Ranking nanobody variants against At3g17800

The target is the chloroplastic UV-B-induced protein At3g17800 of Arabidopsis thaliana.

Target sequence: ASSASNDASSGSSPKPIAPLQLQSPAGQFLSQILVSHPHLVPAAVEQQLEQLQTDRDSQGQNKDSASVPGTDIVLYRRIAELKENERRRTLEEILYALVVQKFMEANVSLVPSVSPSSDPSGRVDTWPTKVEKLERLHSPEMYEMIHNHLALILGSRMGDLNSVAQISKLRVGQVYAASVMYGYFLKRVDQRFQLEKTMKILPGGSDESKTSVEQAEGTATYQAAVSSHPEVGAFAGGVSAKGFGSEIKPSRLRSYVMSFDAETLQRYATIRSREAVGIIEKHTEALFGKPEIVITPEGTVDSSKDEQIKISFGGMKRLVLEAVTFGSFLWDVESHVDARYHFVLN

Starting nanobody, numbered sequentially rather than by an antibody scheme: QVQLVESGGGVVQPGRSLRLSCAASGFEFKIYSMGWYRQAPGKQRELVASISYSGGNYNYADSVQGRFTISRDNSKNTMYLQMNSLKPEDTAVYYCATLNRSNYLKDMSHWGQGTQVTVSS

Folding the sequences together gives this model.
Amino acid sequence: ASSASNDASSGSSPKPIAPLQLQSPAGQFLSQILVSHPHLVPAAVEQQLEQLQTDRDSQGQNKDSASVPGTDIVLYRRIAELKENERRRTLEEILYALVVQKFMEANVSLVPSVSPSSDPSGRVDTWPTKVEKLERLHSPEMYEMIHNHLALILGSRMGDLNSVAQISKLRVGQVYAASVMYGYFLKRVDQRFQLEKTMKILPGGSDESKTSVEQAEGTATYQAAVSSHPEVGAFAGGVSAKGFGSEIKPSRLRSYVMSFDAETLQRYATIRSREAVGIIEKHTEALFGKPEIVITPEGTVDSSKDEQIKISFGGMKRLVLEAVTFGSFLWDVESHVDARYHFVLN
Amino acid sequence: QVQLVESGGGVVQPGRSLRLSCAASGFEFKIYSMGWYRQAPGKQRELVASISYSGGNYNYADSVQGRFTISRDNSKNTMYLQMNSLKPEDTAVYYCATLNRSNYLKDMSHWGQGTQVTVSS
Repeated sequence: ASSASNDASSGSSPKPIAPLQLQSPAGQFLSQILVSHPHLVPAAVEQQLEQLQTDRDSQGQNKDSASVPGTDIVLYRRIAELKENERRRTLEEILYALVVQKFMEANVSLVPSVSPSSDPSGRVDTWPTKVEKLERLHSPEMYEMIHNHLALILGSRMGDLNSVAQISKLRVGQVYAASVMYGYFLKRVDQRFQLEKTMKILPGGSDESKTSVEQAEGTATYQAAVSSHPEVGAFAGGVSAKGFGSEIKPSRLRSYVMSFDAETLQRYATIRSREAVGIIEKHTEALFGKPEIVITPEGTVDSSKDEQIKISFGGMKRLVLEAVTFGSFLWDVESHVDARYHFVLN
Repeated sequence: QVQLVESGGGVVQPGRSLRLSCAASGFEFKIYSMGWYRQAPGKQRELVASISYSGGNYNYADSVQGRFTISRDNSKNTMYLQMNSLKPEDTAVYYCATLNRSNYLKDMSHWGQGTQVTVSS
């Protein structure tokens, strides 16, 4: 192990394994393990969760003393807020470390940054363009939905991935974050679908591909899901469902989602924990920055000062597939952690 | 609990000035873009001015451009609207509201209860 440290002779610094740098003591510890001994990350996480549980149990034992009359309620409230913020940050960073570890297990590198490189073209997409590993990580039914998501975002350029666009960095980040949320939703629905399919209790016909009539209904359902994720709708907002309806293919998972009532659909489209939302935000900000925006009196985002970037459509496809995969892993990781240390409020 | 409390409204003569304040509590004010809305009787609520979370960028409705100035003090969790050269058309209830928490994730807007501004002789 000590002999591995003699790489100092190379002229290049190693690229980071993930864009977000973890700041909590637990996060910094897990980051070191991710680099040095990634196979130990799950065990290190279990240790951190046991510590969180022990801390929670200790707080329960002290509950009566904390409620003593005459105590400085303002000071007590501030101390409680600090402890809750630290617990939240620790959980966020545990979730992130586990998602990064899942990418490492899949042998897929996260994009470390979206900025112009020393590349003469000035393009931001110098990362590998091979996406077959990302595509294989999803069930066939989930991938049908992912393909349609890509078709909506990329439009006619699905067949021209070498083309380069100059586009707002902010808008790419909005599409990325919405794609993370969509991947989370898709994984959640797909797990339910796969379970019901295995148990042979699927609603009638959901297992089968649908006719062209349902293809049109599938487009409407997809547009409703896009509307619940306005960032995706904003990127594709110049593209009507009518204009791209012929590229939207029927899918078994879409038919299954069409069986949901509006309340169920809304619930599944909502990220369950504040910690998962926080990680989506921080990860996206680490990739795309925190540009200042302002709402115009017409209700639109003023993007006149947005940084423009050059990106190929293949690079954009790679980012969107990574984002969907990140969301999918985040659902699994959140569920796993919640089972061991309950933190999801519903 | 999220609270936005407007103050500084009143009755003034045309051509005079008022300064509105919006005190925020119960959330992390410094990460939100903020706005001032107004609603005249029988009219729809309209966005009058908006300001980015750092205060570095802002927009104004055409009807108030050059007369109103939006600002914020993140250390005091307060947003301001300086209203100069007031006209009778500026008579309305003025509301402060959050606009967006993040560039990438949508959040629900929070609103104050409003403060009345009346411009009449």

All structures and binding outcomes here come from computation, not from measurement.

1. Does R101A give the binder better affinity than the starting design, our first template? Prediction: No, poorer affinity. In the binder's CDR3, R101 forms a salt bridge with target E281, on a helix. Alanine cannot pair with that carboxylate, which probably explains the loss, although this candidate cannot be placed reliably on the target.

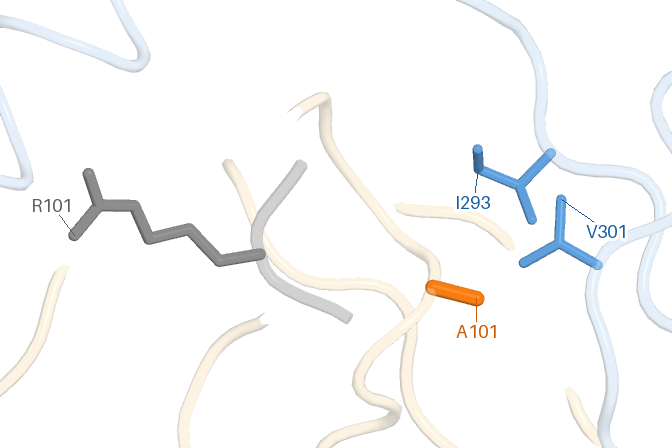
R101A near target I293 and V301, with the old binder laid onto the new pose (old side chain gray, new one orange, target residues blue). Only one of the repeated predictions is pictured each time, with dashes for its possible hydrogen bonds; some don't hold up in repeat predictions, and the text doesn't count them.

2. Is the N103A candidate a better binder than the template? Prediction: Yes, far better. In CDR3, alanine gives up a hydrogen bond to the backbone of target P291, but keeps its own backbone bond to target Q174 and still rests against P291 and I293. Binder Y53, N57 and N100 gain contacts with target E292, V294 and I293, respectively. A small nonpolar side chain may let the loops settle closer. This candidate becomes the template.

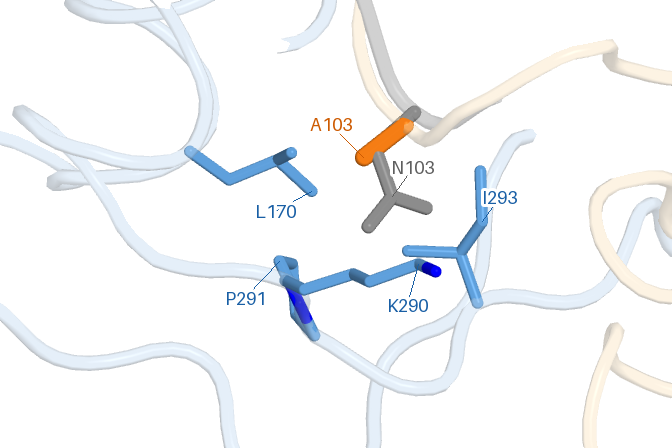
N103A with target L170, K290, P291 and I293.

3. Is the effect of I31G+N59F on affinity enhancing, neutral or detrimental? Prediction: Detrimental. CDR1 position 31 only grazes target E281, before and after. In CDR2, F59 lies against target T296 and P297, where asparagine met V294 and T296. Binder L47 loses its contact with target I295, and binder S52 and Y53 lose some of theirs with target E292. The ring may displace the target strand, or glycine may loosen CDR1; the two cannot be separated here.

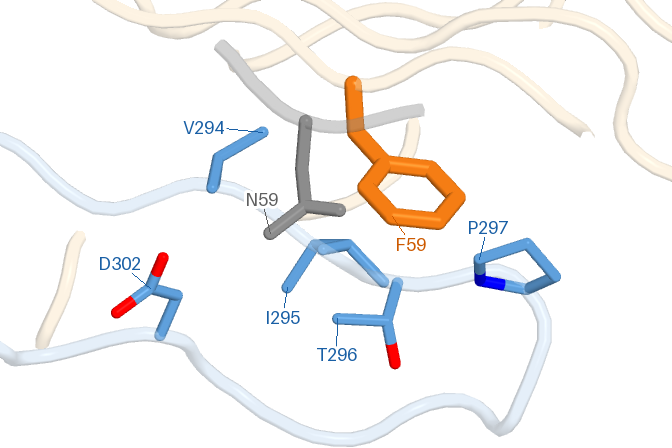
N59F with target V294, T296, P297 and D302.

4. Does I31N+Y53E help or hurt? Prediction: Neither. Binder N31 makes no lasting contact with the target. In CDR2, Y53 hydrogen-bonds to target E292 and the backbone of K290; glutamate drops these bonds and puts a negative charge beside E292. That looks unfavorable, and although binder N59 gains a hydrogen bond to target D302, the contacts do not fully explain the even result. The template stays.

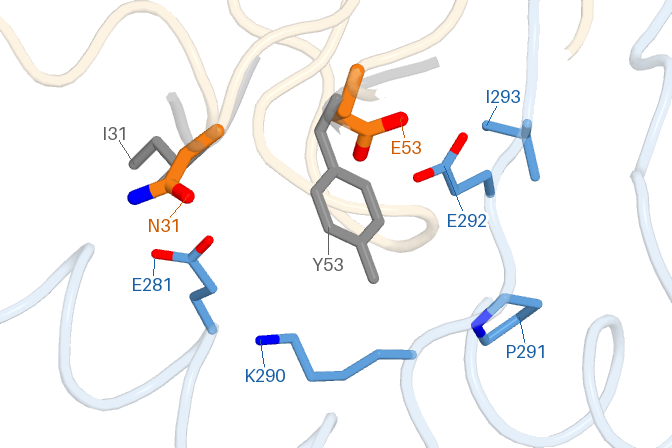
I31N+Y53E with target E281, K290 and E292.

5. Does I51V+N57Q give better affinity than the template has? Prediction: No, about equal affinity. CDR2 position 51 hardly reaches target V294 with either side chain. Binder Q57 leaves target E292 and V294 for S304, giving up a hydrogen bond to the E292 backbone, while binder N59 gains one to target D302. Gains and losses appear to cancel, and neither replacement is kept.

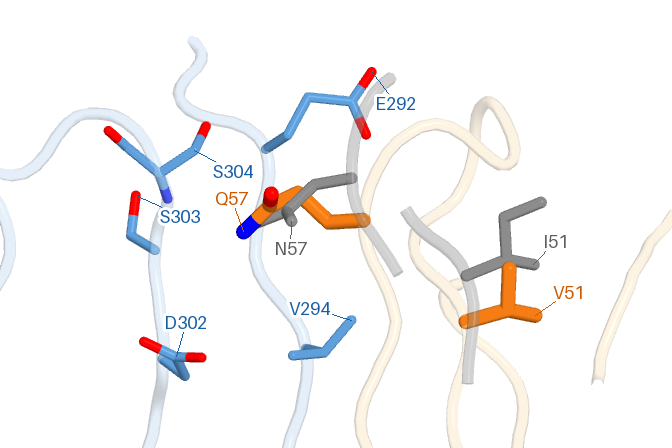
I51V+N57Q with target E292, V294, D302 and S304.

6. Is the I31S+N57Y candidate a better binder than the template? Prediction: Yes, it is the better binder. Binder S31 remains at the fringe, near target E281. Binder Y57 loses asparagine's bond to the target E292 backbone, but spreads across target E292 to V294 and D302 to S304, hydrogen-bonding to D302 and the S303 backbone. A broad ring with a polar tip plausibly suits these strands, though its effect is not isolated from that of I31S. Both replacements enter the template.

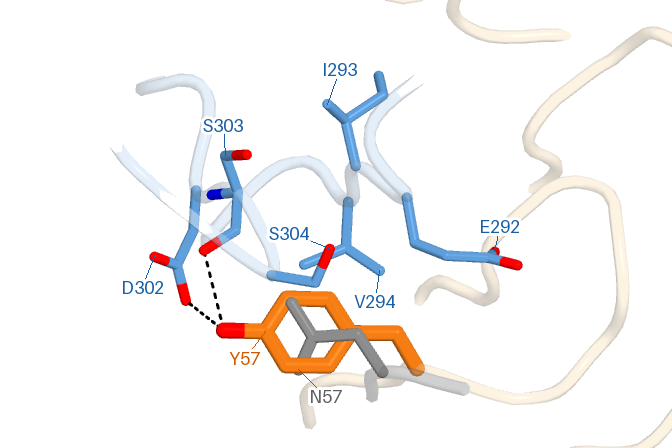
N57Y with target E292, I293, V294, D302, S303 and S304.

7. How should the effect of N100W on affinity be classified: enhancing, neutral or detrimental? Prediction: Enhancing. Asparagine at this CDR3 position meets only target I293, whereas tryptophan also reaches Q174, I295 and V301. Burying those branched hydrophobic side chains under an indole is the likely benefit. Binder E28 also gains a salt bridge with target R274, and binder S102 a hydrogen bond to target E285. W100 is carried forward.

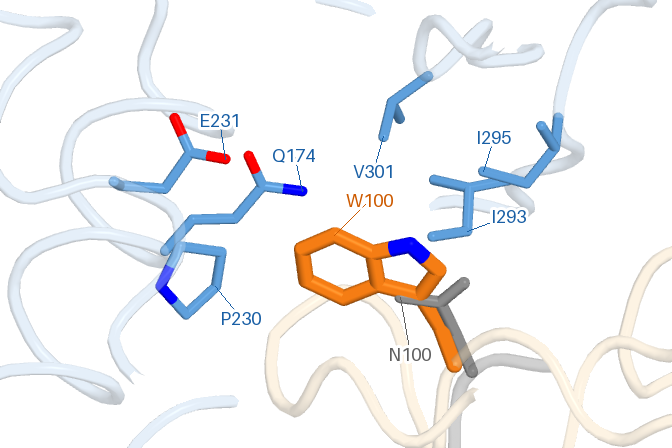
N100W with target Q174, I293, I295 and V301.

8. Does S33F help or hurt? Prediction: It hurts badly. In CDR1, S33 just brushes target I293, and phenylalanine presses against it. However, binder E28 loses its salt bridge, and binder L47 and S52 lose their packing against target I295 and E292. The ring seems too bulky to fit without disturbing the surrounding interface.

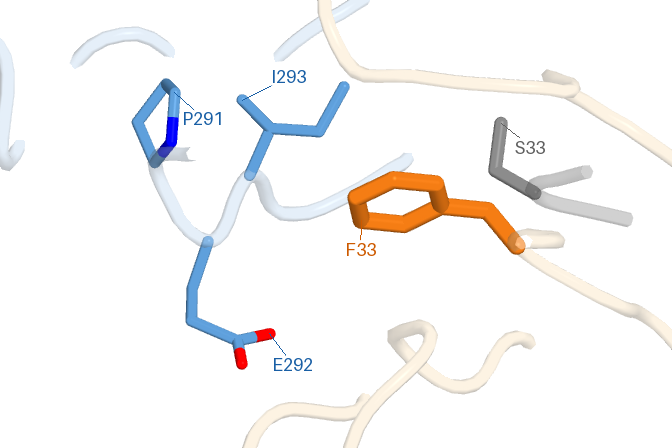
S33F with target P291, E292 and I293.

9. Does S52Y give the binder better affinity than the template has? Prediction: No, much poorer affinity. In CDR2, S52 sits against target E292 and hydrogen-bonds to it. Tyrosine instead meets target I293 and V301, and the binder shifts, taking its framework residue L47 off target I295 and P297. There is probably no room for a ring in the original arrangement.

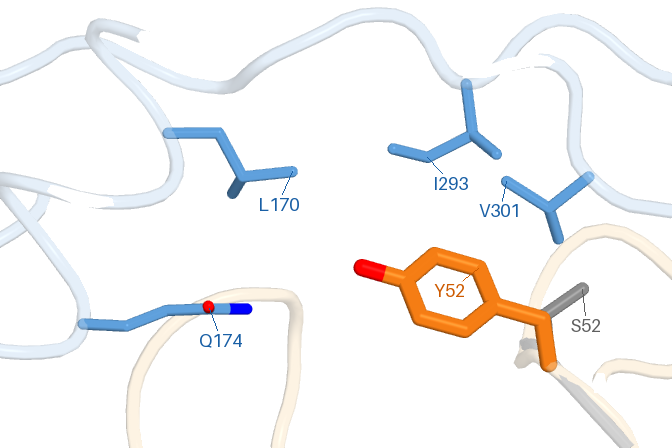
S52Y with target L170, Q174, I293 and V301, the old binder laid onto the new pose.

10. Is the S33K candidate a better binder than the template? Prediction: No, it is a far poorer binder. Serine's light touch on target I293 gives way to a complex too uncertain for its contacts to be read. Taken with S33F, this suggests that large side chains do not fit here, and a charge beside isoleucine may add to the cost.

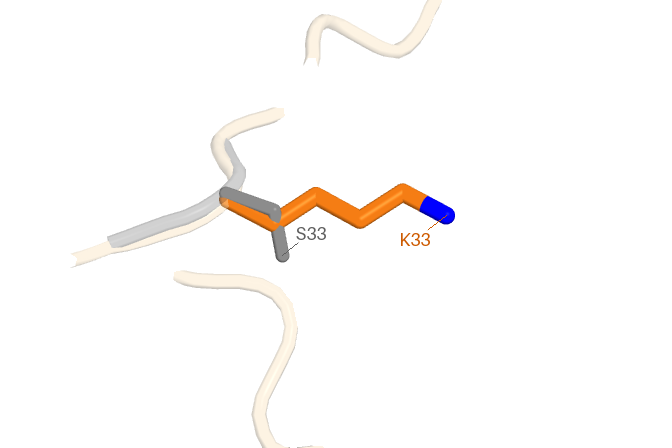
S33K, with the old binder laid onto the new pose.

11. Is the effect of S33T on affinity enhancing, neutral or detrimental? Prediction: Slightly enhancing. Where serine only skims target I293, threonine hydrogen-bonds to its backbone. Threonine keeps the hydroxyl and adds just a methyl group, which may orient it toward the strand without crowding. T33 joins the template.

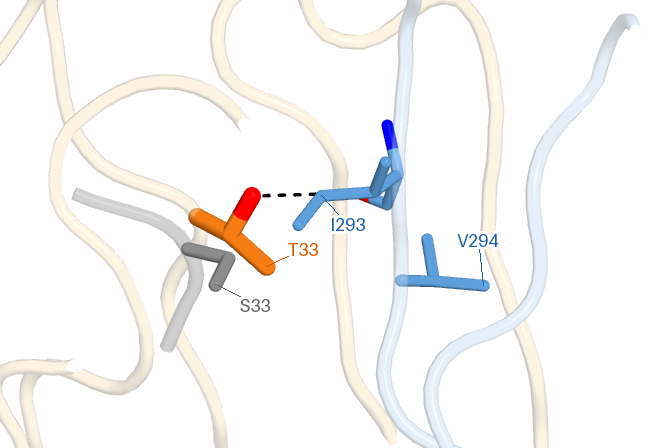
S33T with target I293 and V294.

12. Does S52I+Y53Q help or hurt? Prediction: It hurts greatly. These CDR2 positions lose their hydrogen bonds to target E292 and the K290 backbone, and I52 moves against target I293 and I295. Binder T33 and L47 also lose their hold on the target. Since the candidate with Y53E is tolerated and S52Y is not, position 52 is the likelier cause, but the pair cannot prove it.

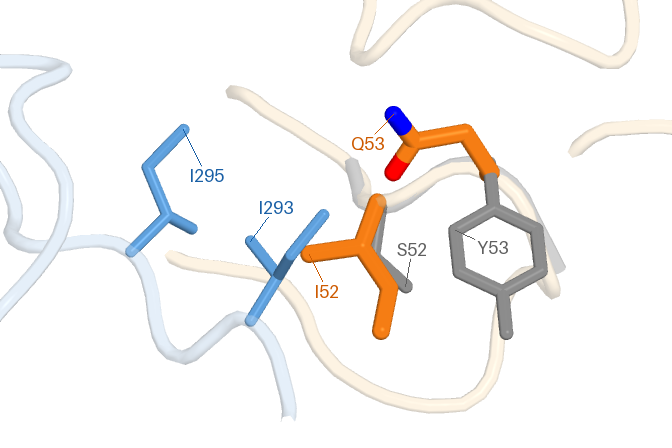
S52I+Y53Q with target I293 and I295.

13. Does L99I give better affinity than the template has? Prediction: No, about equal affinity. Both isomers rest on target I295 from this CDR3 position, with mixed gains and losses elsewhere. Either aliphatic shape appears to serve, and the template keeps L99.

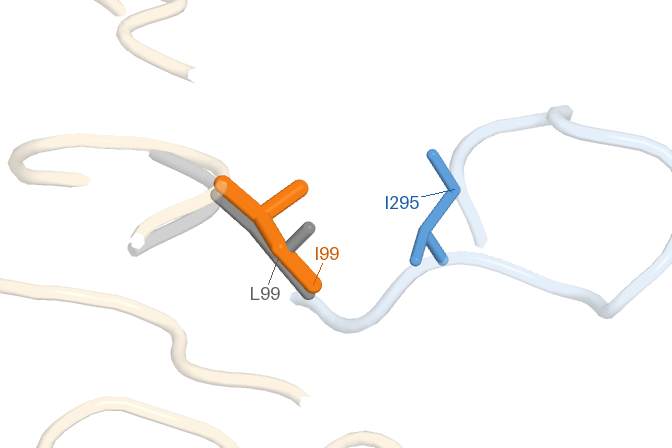
L99I with target I295.

14. Is the A103F candidate a better binder than the template? Prediction: No, it is a much poorer binder. Binder A103 tucks against target P291 and I293, its backbone bonded to target Q174. Phenylalanine abandons these for target E281 and E285, and binder Y57 loses its contacts with target V294 and D302. With alanine well ahead of both asparagine and phenylalanine, space seems to be the constraint.

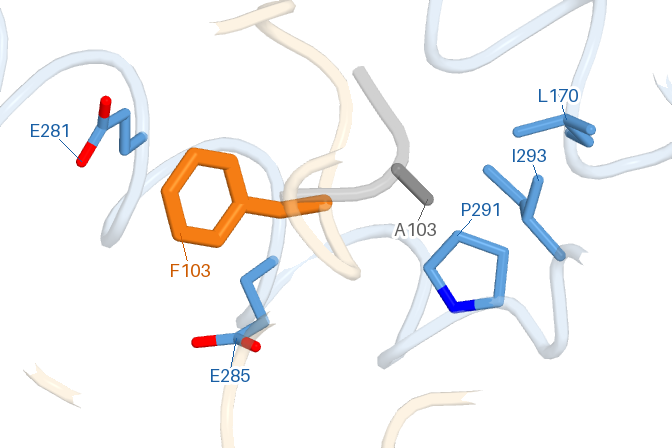
A103F with target E281, E285, P291 and I293.

The best design overall carries I31S+S33T+N57Y+N100W+N103A. It is predicted to bind far better than the start, and its interface is modelled with confidence.

Final sequence: QVQLVESGGGVVQPGRSLRLSCAASGFEFKSYTMGWYRQAPGKQRELVASISYSGGYYNYADSVQGRFTISRDNSKNTMYLQMNSLKPEDTAVYYCATLWRSAYLKDMSHWGQGTQVTVSS

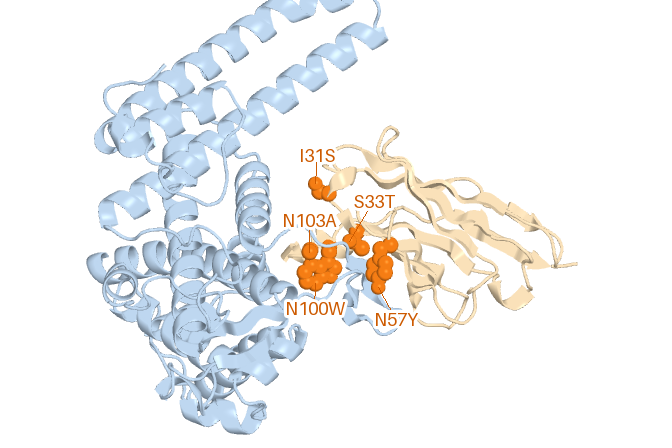
The final complex, with the target pale blue, the binder pale orange and side chains that differ from the start as orange spheres.

The predictions favor a binder that grips the target strand around I293 to I295 while CDR3 covers the neighboring helices. Along the strand, they favor small hydroxyl side chains: binder T33 and S50 bond to the target backbone, and binder S52 and S54 to target E292. Aromatic rings suit binder position 100, over target I293, I295 and V301, and probably position 57, beside target D302 to S304. Binder L47 and either leucine or isoleucine at 99 cover target I295.

On the helices, the predictions favor keeping binder R101 paired with target E281, and a residue as small as alanine at 103. Binder Y104 lies among target L170, Q174, T284 and F288, and binder L105 against target M181 and I280, though neither is tested by replacement. The changes to avoid are bulk at binder positions 33, 52 and 103, and removal of the arginine at 101.